We began with a nanobody, a single antibody domain of 121 residues, modelled against an EthD family reductase from Bacillaceae, or possibly one domain of that protein.

Target sequence: MNMATITFCYKTDVPFNEEYYRDKHLAWCNEVLKPLGMQRYEVKKFYQALDGSKPPYQVTTTLYFESSEALQAVLASEASQEGLKDVVNFYEGFPDMFVGEVVYQ

Starting binder: QVQLQESGGGLVQPGGSLRLSCAASGRFLRILLSSWFRQAPGKEREFVAVANLESGSAFYADSVQGRFTVSRDDAKNTVYLQMNSLKPEDTAVYYCAILVRTDDKELPFYWGQGTQVTVSS

Here is the predicted structure of the unmutated complex.
């Protein structure tokens, strides 16, 4: 059984409030989603593509769930809706989102 | 303010098909995400499908994968759930939910009132 994931991708050159994201959004996310089956999350910041150009995303966050069933339960929850609504407080766009699974480690 | 009109439910025999519609009207800039949930009597509401309307991709619950398909008509601001190969276990009230961007920088969710689907002989 592979872990299920969802990755939120925030585009470069769109205003992004990192302090709010770190101190409010992610703190809330960790508090409410772990009891619902989120195992961990990982946030990456991107500074440059290897050719020195801007990467397409400045930040990505991947949430890891113990199973597809846990991810689907979160997607049905009010917590996920509140999380999406909170985007207006840190990002002036709407993230790209990708559902996936961990197939190799 | 946004209103959702759900339609397309009803009684169908096992193996049959239905297409649910969720039409959005009112004041909003665009639909960013639409989703479908269902709730059978005595059970928790469960996730059915979600469509990212900017990317065009959709993700389905395991129980409906391969049988249900989301589609849309952008000109009508309408999202559809095509339900094929229906089983008695699909009997439920189906809810459409839509996340929109408004002109005041909010991302509100709106919910339909639900549409009964009954799969029975």
């Amino acid at each position: 059984m592979n872990m299920a994931t969802i990755t939120f991708c925030y585009k470069t050159d769109v205003p992004f409030n990192e302090e709010y994201y770190r101190d409010k959004h992610l703190a809330w996310c960790n508090e409410v989603l772990k009891p619902l089956g989120m195992q961990r999350y990982e946030v990456k910041k991107f500074y440059q593509a290897l050719d020195g150009s801007k990467p397409p995303y400045q930040v990505t966050t991947t949430l890891y769930f113990e199973s597809s069933e846990a991810l689907q339960a979160v997607l049905a929850s009010e917590a996920s809706q509140e999380g999406l609504k909170d985007v207006v407080n840190f990002y002036e766009g709407f993230p790209d989102m990708f559902v996936g699974e961990v197939v190799y480690q | 303010q946004v209103q959702l009109q759900e339609s397309g439910g009803g009684l169908v025999q096992p193996g049959g098909s239905l297409r649910l519609s969720c039409a959005a009207s009112g004041r909003f800039l665009r639909i960013l995400l639409s989703s479908w949930f269902r709730q059978a009597p005595g059970k928790e509401r469960e996730f059915v499908a979600v469509a990212n309307l900017e990317s065009g991709s959709a993700f389905y619950a395991d129980s409906v994968q391969g049988r249900f398909t989301v589609s849309r008509d952008d000109a009508k601001n309408t999202v559809y759930l095509q339900m094929n190969s229906l089983k008695p276990e699909d009997t439920a009230v189906y809810y459409c939910a839509i996340l929109v961007r408004t002109d005041d920088k909010e991302l509100p969710f709106y919910w339909g009132q639900g549409t009964q689907v009954t799969v029975s002989s």

Every structure and every change in binding here was predicted, and none was measured. Residues are numbered sequentially along each chain, without an antibody numbering scheme.

The binder sat across a largely helical surface. Its framework residues Phe37 and Phe47, with Phe59 of CDR2, covered the target's Gln72, Leu75, Ala76 and Val99. Binder Arg45 hydrogen-bonded to the backbone of target Ala76, while binder Asp62 lay near the like charge of target Glu69.

Further along, the binder's Leu32 in CDR1 and Leu99 and Leu107 in CDR3 gathered around Phe94 in a target loop, and binder Arg101 hydrogen-bonded to the backbone of the adjacent Gly93. The binder's Leu107, Phe109 and Trp111 lined the target helix from Gln81 to Val88. This was our first working design.

We started with Leu107Gly. Carrying it, the binder was predicted to attach less firmly. Leucine had rested against the target's Val87, Val88 and Phe94, whereas glycine, with no side chain, only grazed target Lys85. New framework contacts, including hydrogen bonds from binder Asp62, apparently could not repay the loss of that hydrophobic cover.

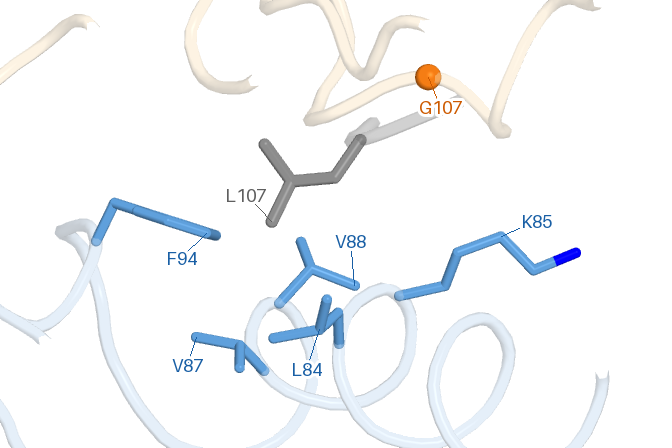
Leu107Gly, with the old residue in gray, the new one in orange, and the target's Lys85, Val87, Val88 and Phe94 in blue. Dashes in these pictures mark polar contacts in a single prediction; the text follows the consensus of the predictions, so the two can differ.

Round two paired Leu99Glu with Leu107Phe. Once these were made, the binder was expected to grip far more loosely than the working design. Both leucines had touched target Phe94, and the variant had no reliable placement on the target. A charge beside that ring was a plausible culprit, though this round could not separate the mutations.

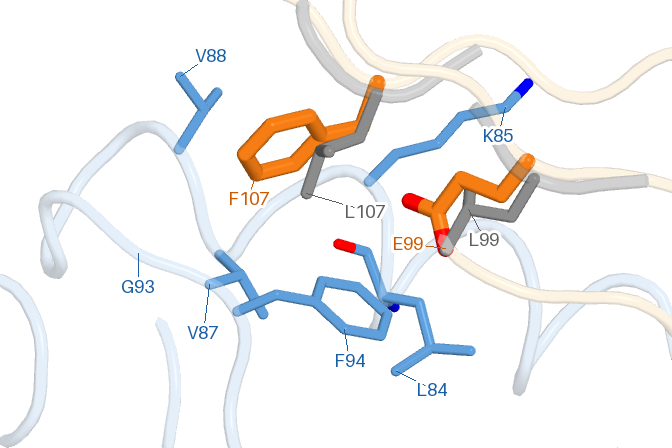
Leu99Glu and Leu107Phe near the target's Leu84, Val87, Val88 and Phe94.

Next came Glu106Trp with Phe109Gln. Computationally, this binder bound unfavorably compared with the working design. Tryptophan at 106 merely brushed target Val88, as glutamate had. At 109, phenylalanine had spanned the target's Gln81, Leu84 and Lys85, but glutamine kept only Gln81, and binder Leu107 also slipped off target Val87. Thinner packing along the helix seemed the likelier cause.

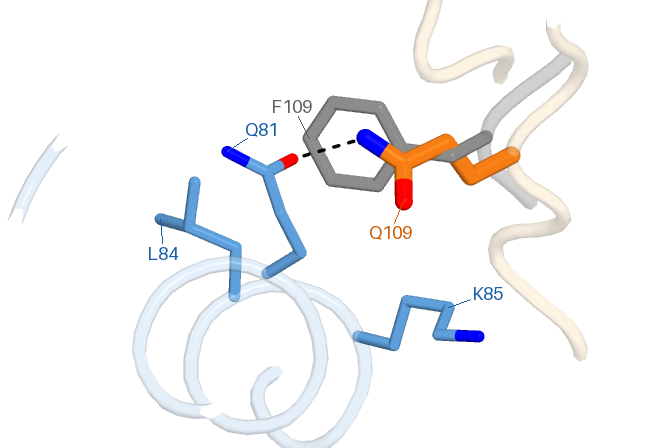
Phe109Gln beside the target's Gln81, Leu84 and Lys85.

In round four, carrying Leu32Phe and Phe109Trp, the binder was predicted to attach with about equal firmness. Phenylalanine at 32 lay against target Phe94, just as leucine had. Tryptophan at 109 kept the old helix contacts and added a hydrogen bond to the backbone of target Gln81. The added contacts brought no net gain, so we kept the starting design.

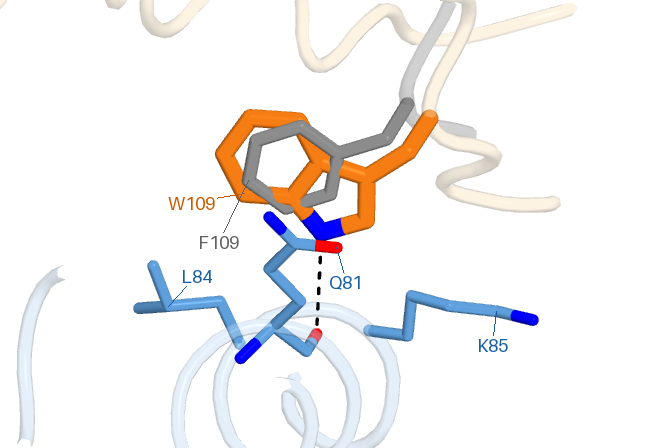
Phe109Trp alongside the target's Gln81, Leu84 and Lys85.

Once Phe59Asp and Leu99Ala were made in round five, the modelled grip was far looser than the working design's, and no dependable pose emerged. Phe59 had covered the target's Gln72, Leu75 and Val99, and Leu99 had met target Phe94. A small acid and a methyl group offer little to such greasy surfaces, so either mutation could have been responsible.

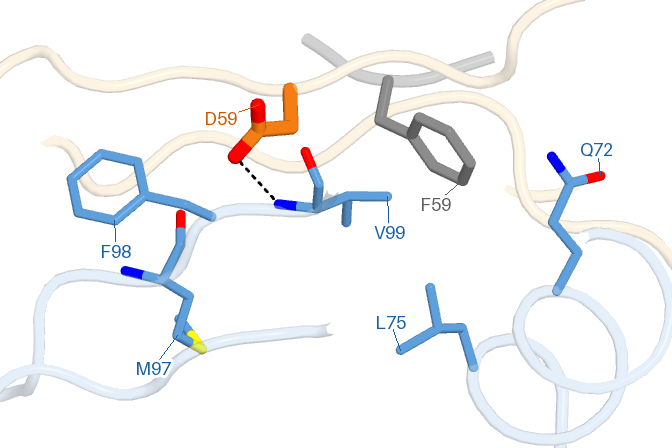
Phe59Asp near the target's Gln72, Leu75 and Val99.

Round six brought Arg101Pro and Lys105Pro. Computationally, the binder carrying them bound very unfavorably compared with the working design, with no convincing position on the target. Arg101 had bonded to target Gly93, while Lys105 had scarcely reached target Val88. Proline restricts the backbone and cannot donate a hydrogen bond, so the pair may have distorted CDR3.

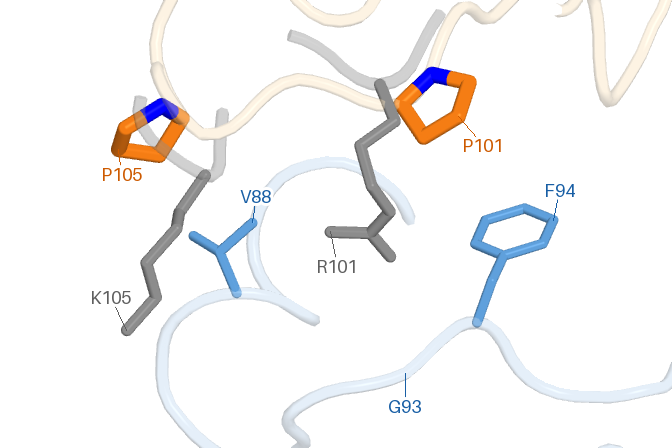
Arg101Pro and Lys105Pro, laid onto the earlier design's pose, near the target's Val88, Gly93 and Phe94.

Round seven took Phe109Trp alone. Carrying it, the binder was predicted to attach more firmly, and this became the working design. Compared with phenylalanine, tryptophan gave up target Leu84 but still lay along Gln81 and Lys85, and it hydrogen-bonded to the Gln81 backbone. Its indole combines a broad face with an NH donor, which probably suited this partly polar helix.

Elsewhere, binder Leu33 reached target Met97, binder Phe47 reached target Ala76, and binder Asp62 bonded to target Ser68. Those contacts had also appeared in round four, where Leu32Phe evidently cancelled the benefit.

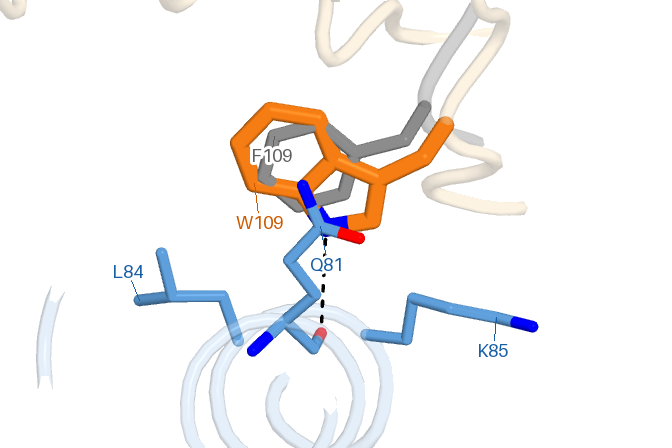
Phe109Trp against the target's Gln81, Leu84 and Lys85.

With Trp109 in place, we tried Leu107Phe. Once it was made, the binder was expected to grip more loosely than the working design. The ring touched the target's Val87, Val88 and Phe94, just as leucine had, so the contacts did not explain the drop. Extra hydrophobic bulk alone was no help here.

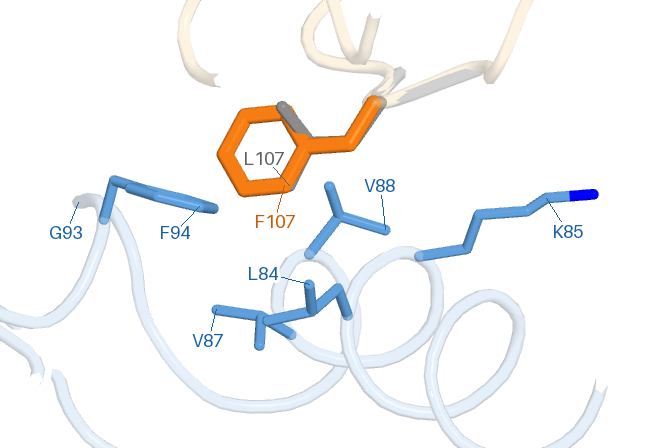
Leu107Phe among the target's Val87, Val88, Gly93 and Phe94.

Round nine tested Leu99Glu by itself. Computationally, it bound far less favorably than the working design, and its placement became uncertain. Binder Leu99 had by now nestled against both Leu84 and Phe94 of the target. A carboxylate there would probably shed water without finding a polar partner, which could also account for round two.

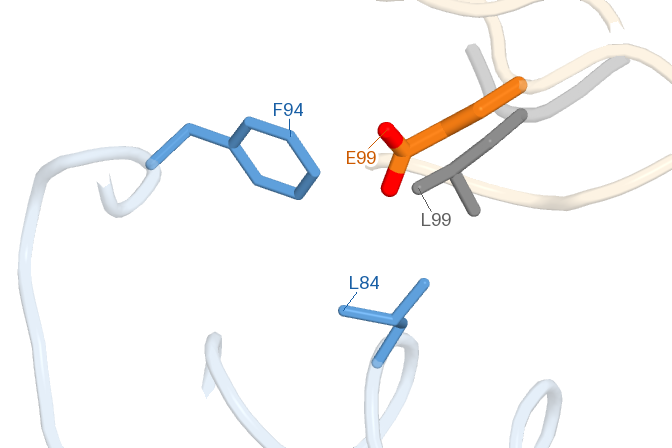
Leu99Glu, laid onto the earlier design's pose, beside the target's Leu84 and Phe94.

Carrying Phe59His and Leu99Phe, the binder of round ten was predicted to attach far less firmly. Histidine at 59 kept target Val99 but lost Leu75. Phenylalanine at 99 kept target Leu84 and Phe94 and added Lys85, yet binder Leu107 came away from Phe94. The larger ring may have crowded its neighbour, or the more polar histidine may have covered its patch poorly.

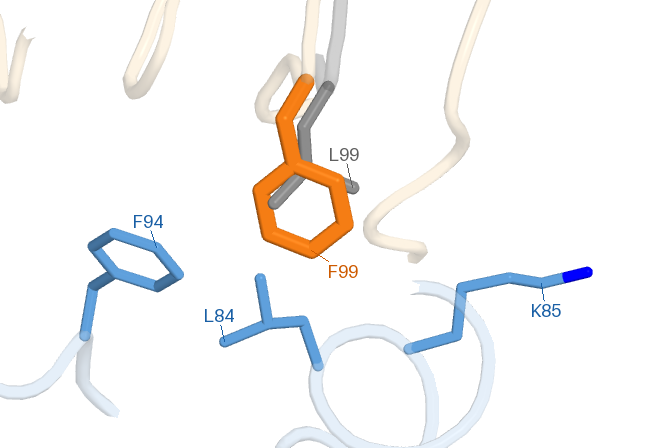
Leu99Phe beside the target's Leu84, Lys85 and Phe94.

Round eleven combined Leu32Phe and Glu106Phe. Once they were made, the predicted grip was much looser than the working design's, with no trustworthy pose. Leu32 had touched target Phe94, and Glu106 had only skimmed target Val88. Leu32Phe had already looked unhelpful, but the old contacts did not explain a loss this large.

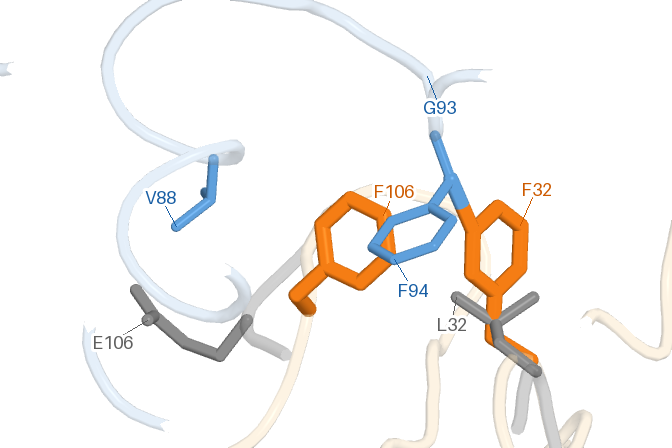
Leu32Phe and Glu106Phe near the target's Val88, Gly93 and Phe94.

Then came Arg101His with Leu107Tyr. Computationally, this binder bound favorably compared with the working design, and both mutations were carried forward. Histidine at 101 made no lasting contact with the target, giving up arginine's hydrogen bond to the Gly93 backbone. Tyrosine at 107 now bonded to that backbone instead, while keeping leucine's contacts with target Val87, Val88 and Phe94 and adding Lys85. Binder Trp109 shifted from target Lys85 to Leu84.

Tyrosine could thus cover the hydrophobic patch and satisfy a polar group at its edge. That was an appealing explanation, but the gain belonged to the pair.

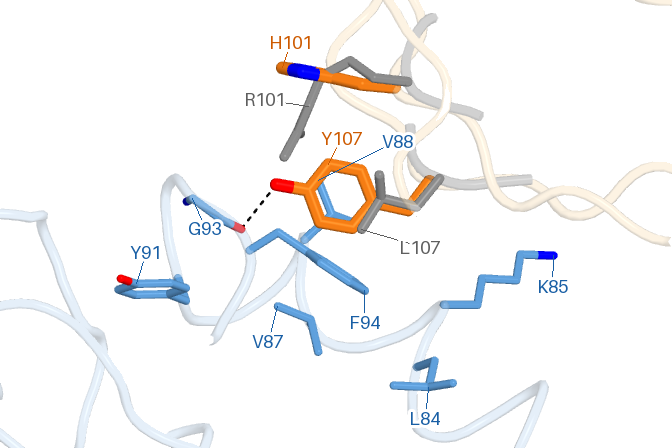
Arg101His and Leu107Tyr near the target's Lys85, Val87, Val88, Gly93 and Phe94.

In round thirteen, carrying Phe59Leu and Leu99Phe, the binder was predicted to attach far less firmly and could not be placed with confidence. Phe59 had rested on target Leu75 and Val99, and Leu99 on target Leu84 and Phe94. Both replacements were still hydrophobic, suggesting that shape mattered at one or both sites.

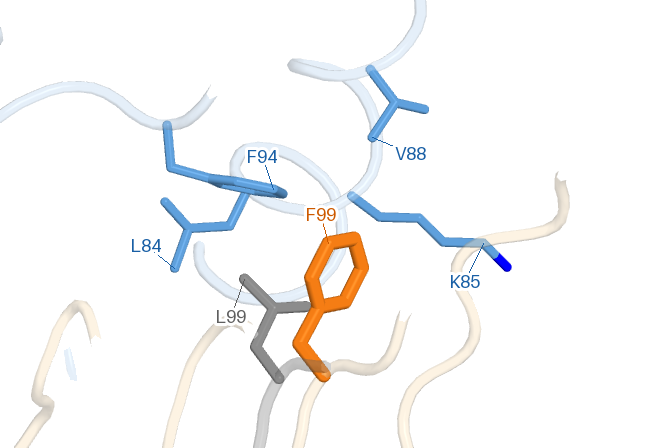
Leu99Phe near the target's Leu84, Lys85, Val88 and Phe94.

Once Leu33Lys and Tyr107Phe were made in round fourteen, the binder was expected to grip far more loosely than the working design. No clear pose remained. Leu33 had lain against the target's Phe94 and Met97, an unwelcoming place for a charge, and phenylalanine at 107 lacked the hydroxyl that could bond to target Gly93. Both may have contributed.

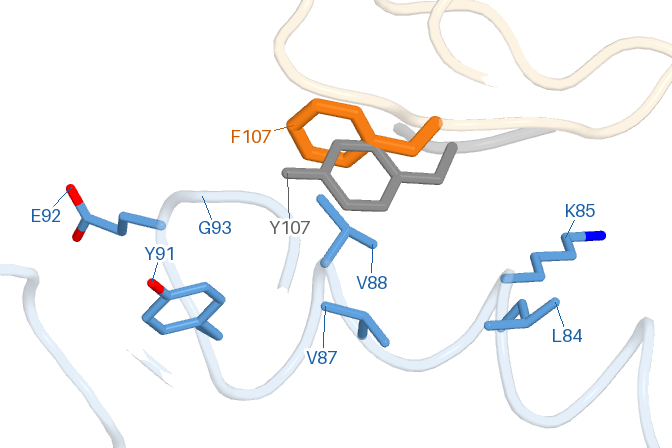
Tyr107Phe, laid onto the earlier design's pose, near the target's Lys85, Val87, Val88 and Gly93.

Round fifteen joined Leu32Phe with Phe59Tyr. Computationally, the variant compared very unfavorably with the working design and found no secure pose. It enlarged the residue touching target Phe94 and added a hydroxyl to the ring covering target Leu75 and Val99. Crowding or a poorly satisfied hydroxyl was possible, but we could not tell which mutation mattered.

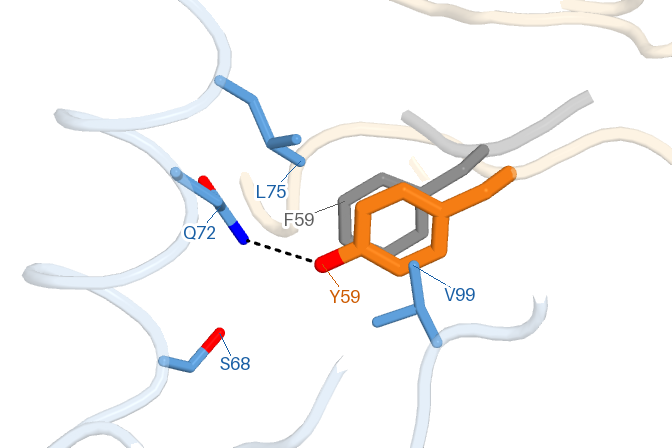
Phe59Tyr near the target's Ser68, Gln72, Leu75 and Val99.

Round sixteen isolated Tyr107Phe. Carrying it, the binder was predicted to attach less firmly. The ring still met the target's Val87, Val88 and Phe94, but the Gly93 hydrogen bond and the Lys85 contact disappeared, and binder Leu99 lost target Leu84. Since only a hydroxyl had been removed, that group appeared to anchor the ring, consistent with phenylalanine's poor showing in round eight. The milder loss also suggested that Leu33Lys had added to the damage in round fourteen.

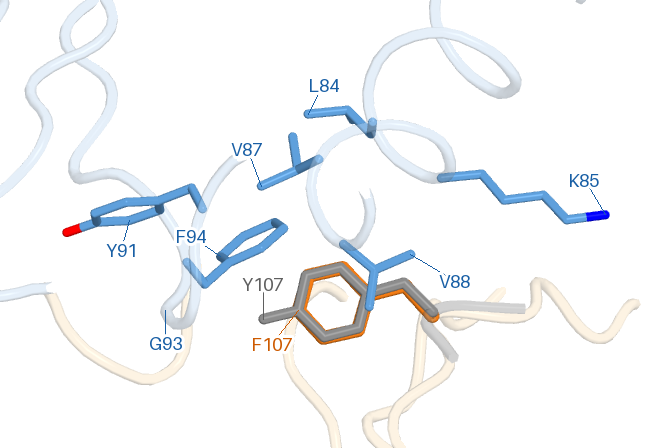
Tyr107Phe among the target's Lys85, Val87, Val88, Gly93 and Phe94.

The best design overall was therefore the one from round twelve, carrying Arg101His, Leu107Tyr and Phe109Trp. It was predicted to bind far better than the start, with moderate confidence in the modelled interface.

Final binder: QVQLQESGGGLVQPGGSLRLSCAASGRFLRILLSSWFRQAPGKEREFVAVANLESGSAFYADSVQGRFTVSRDDAKNTVYLQMNSLKPEDTAVYYCAILVHTDDKEYPWYWGQGTQVTVSS

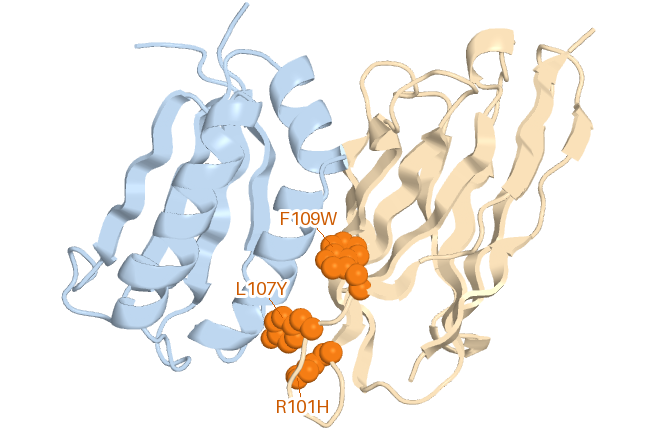
The whole final complex, with the target in pale blue, the binder in pale orange, and the side chains of Arg101His, Leu107Tyr and Phe109Trp as orange spheres.

So what did this target want? The predictions favored hydrophobic side chains that could also hydrogen-bond to its backbone: tryptophan at binder position 109, against target Gln81 and Leu84, and tyrosine at 107, covering target Val87, Val88 and Phe94 while bonding to Gly93. With that tyrosine present, position 101 did not appear to need a contact of its own.

They also favored keeping the binder's leucines at 32, 33 and 99 around target Phe94, and its Phe59 over target Leu75 and Val99, although most changes there came in pairs. The binder's Phe37, Arg45, Phe47, Asp62 and Trp111 completed the interface but were never varied.

The clearest things to avoid were a negative charge at 99 and glycine or phenylalanine at 107. Paired mutations also cautioned against bigger rings at 32, 99 or 106, lysine at 33, replacing Phe59, glutamine at 109, and prolines at 101 and 105. Added bulk was favored only where it came with a hydrogen bond to the target's backbone.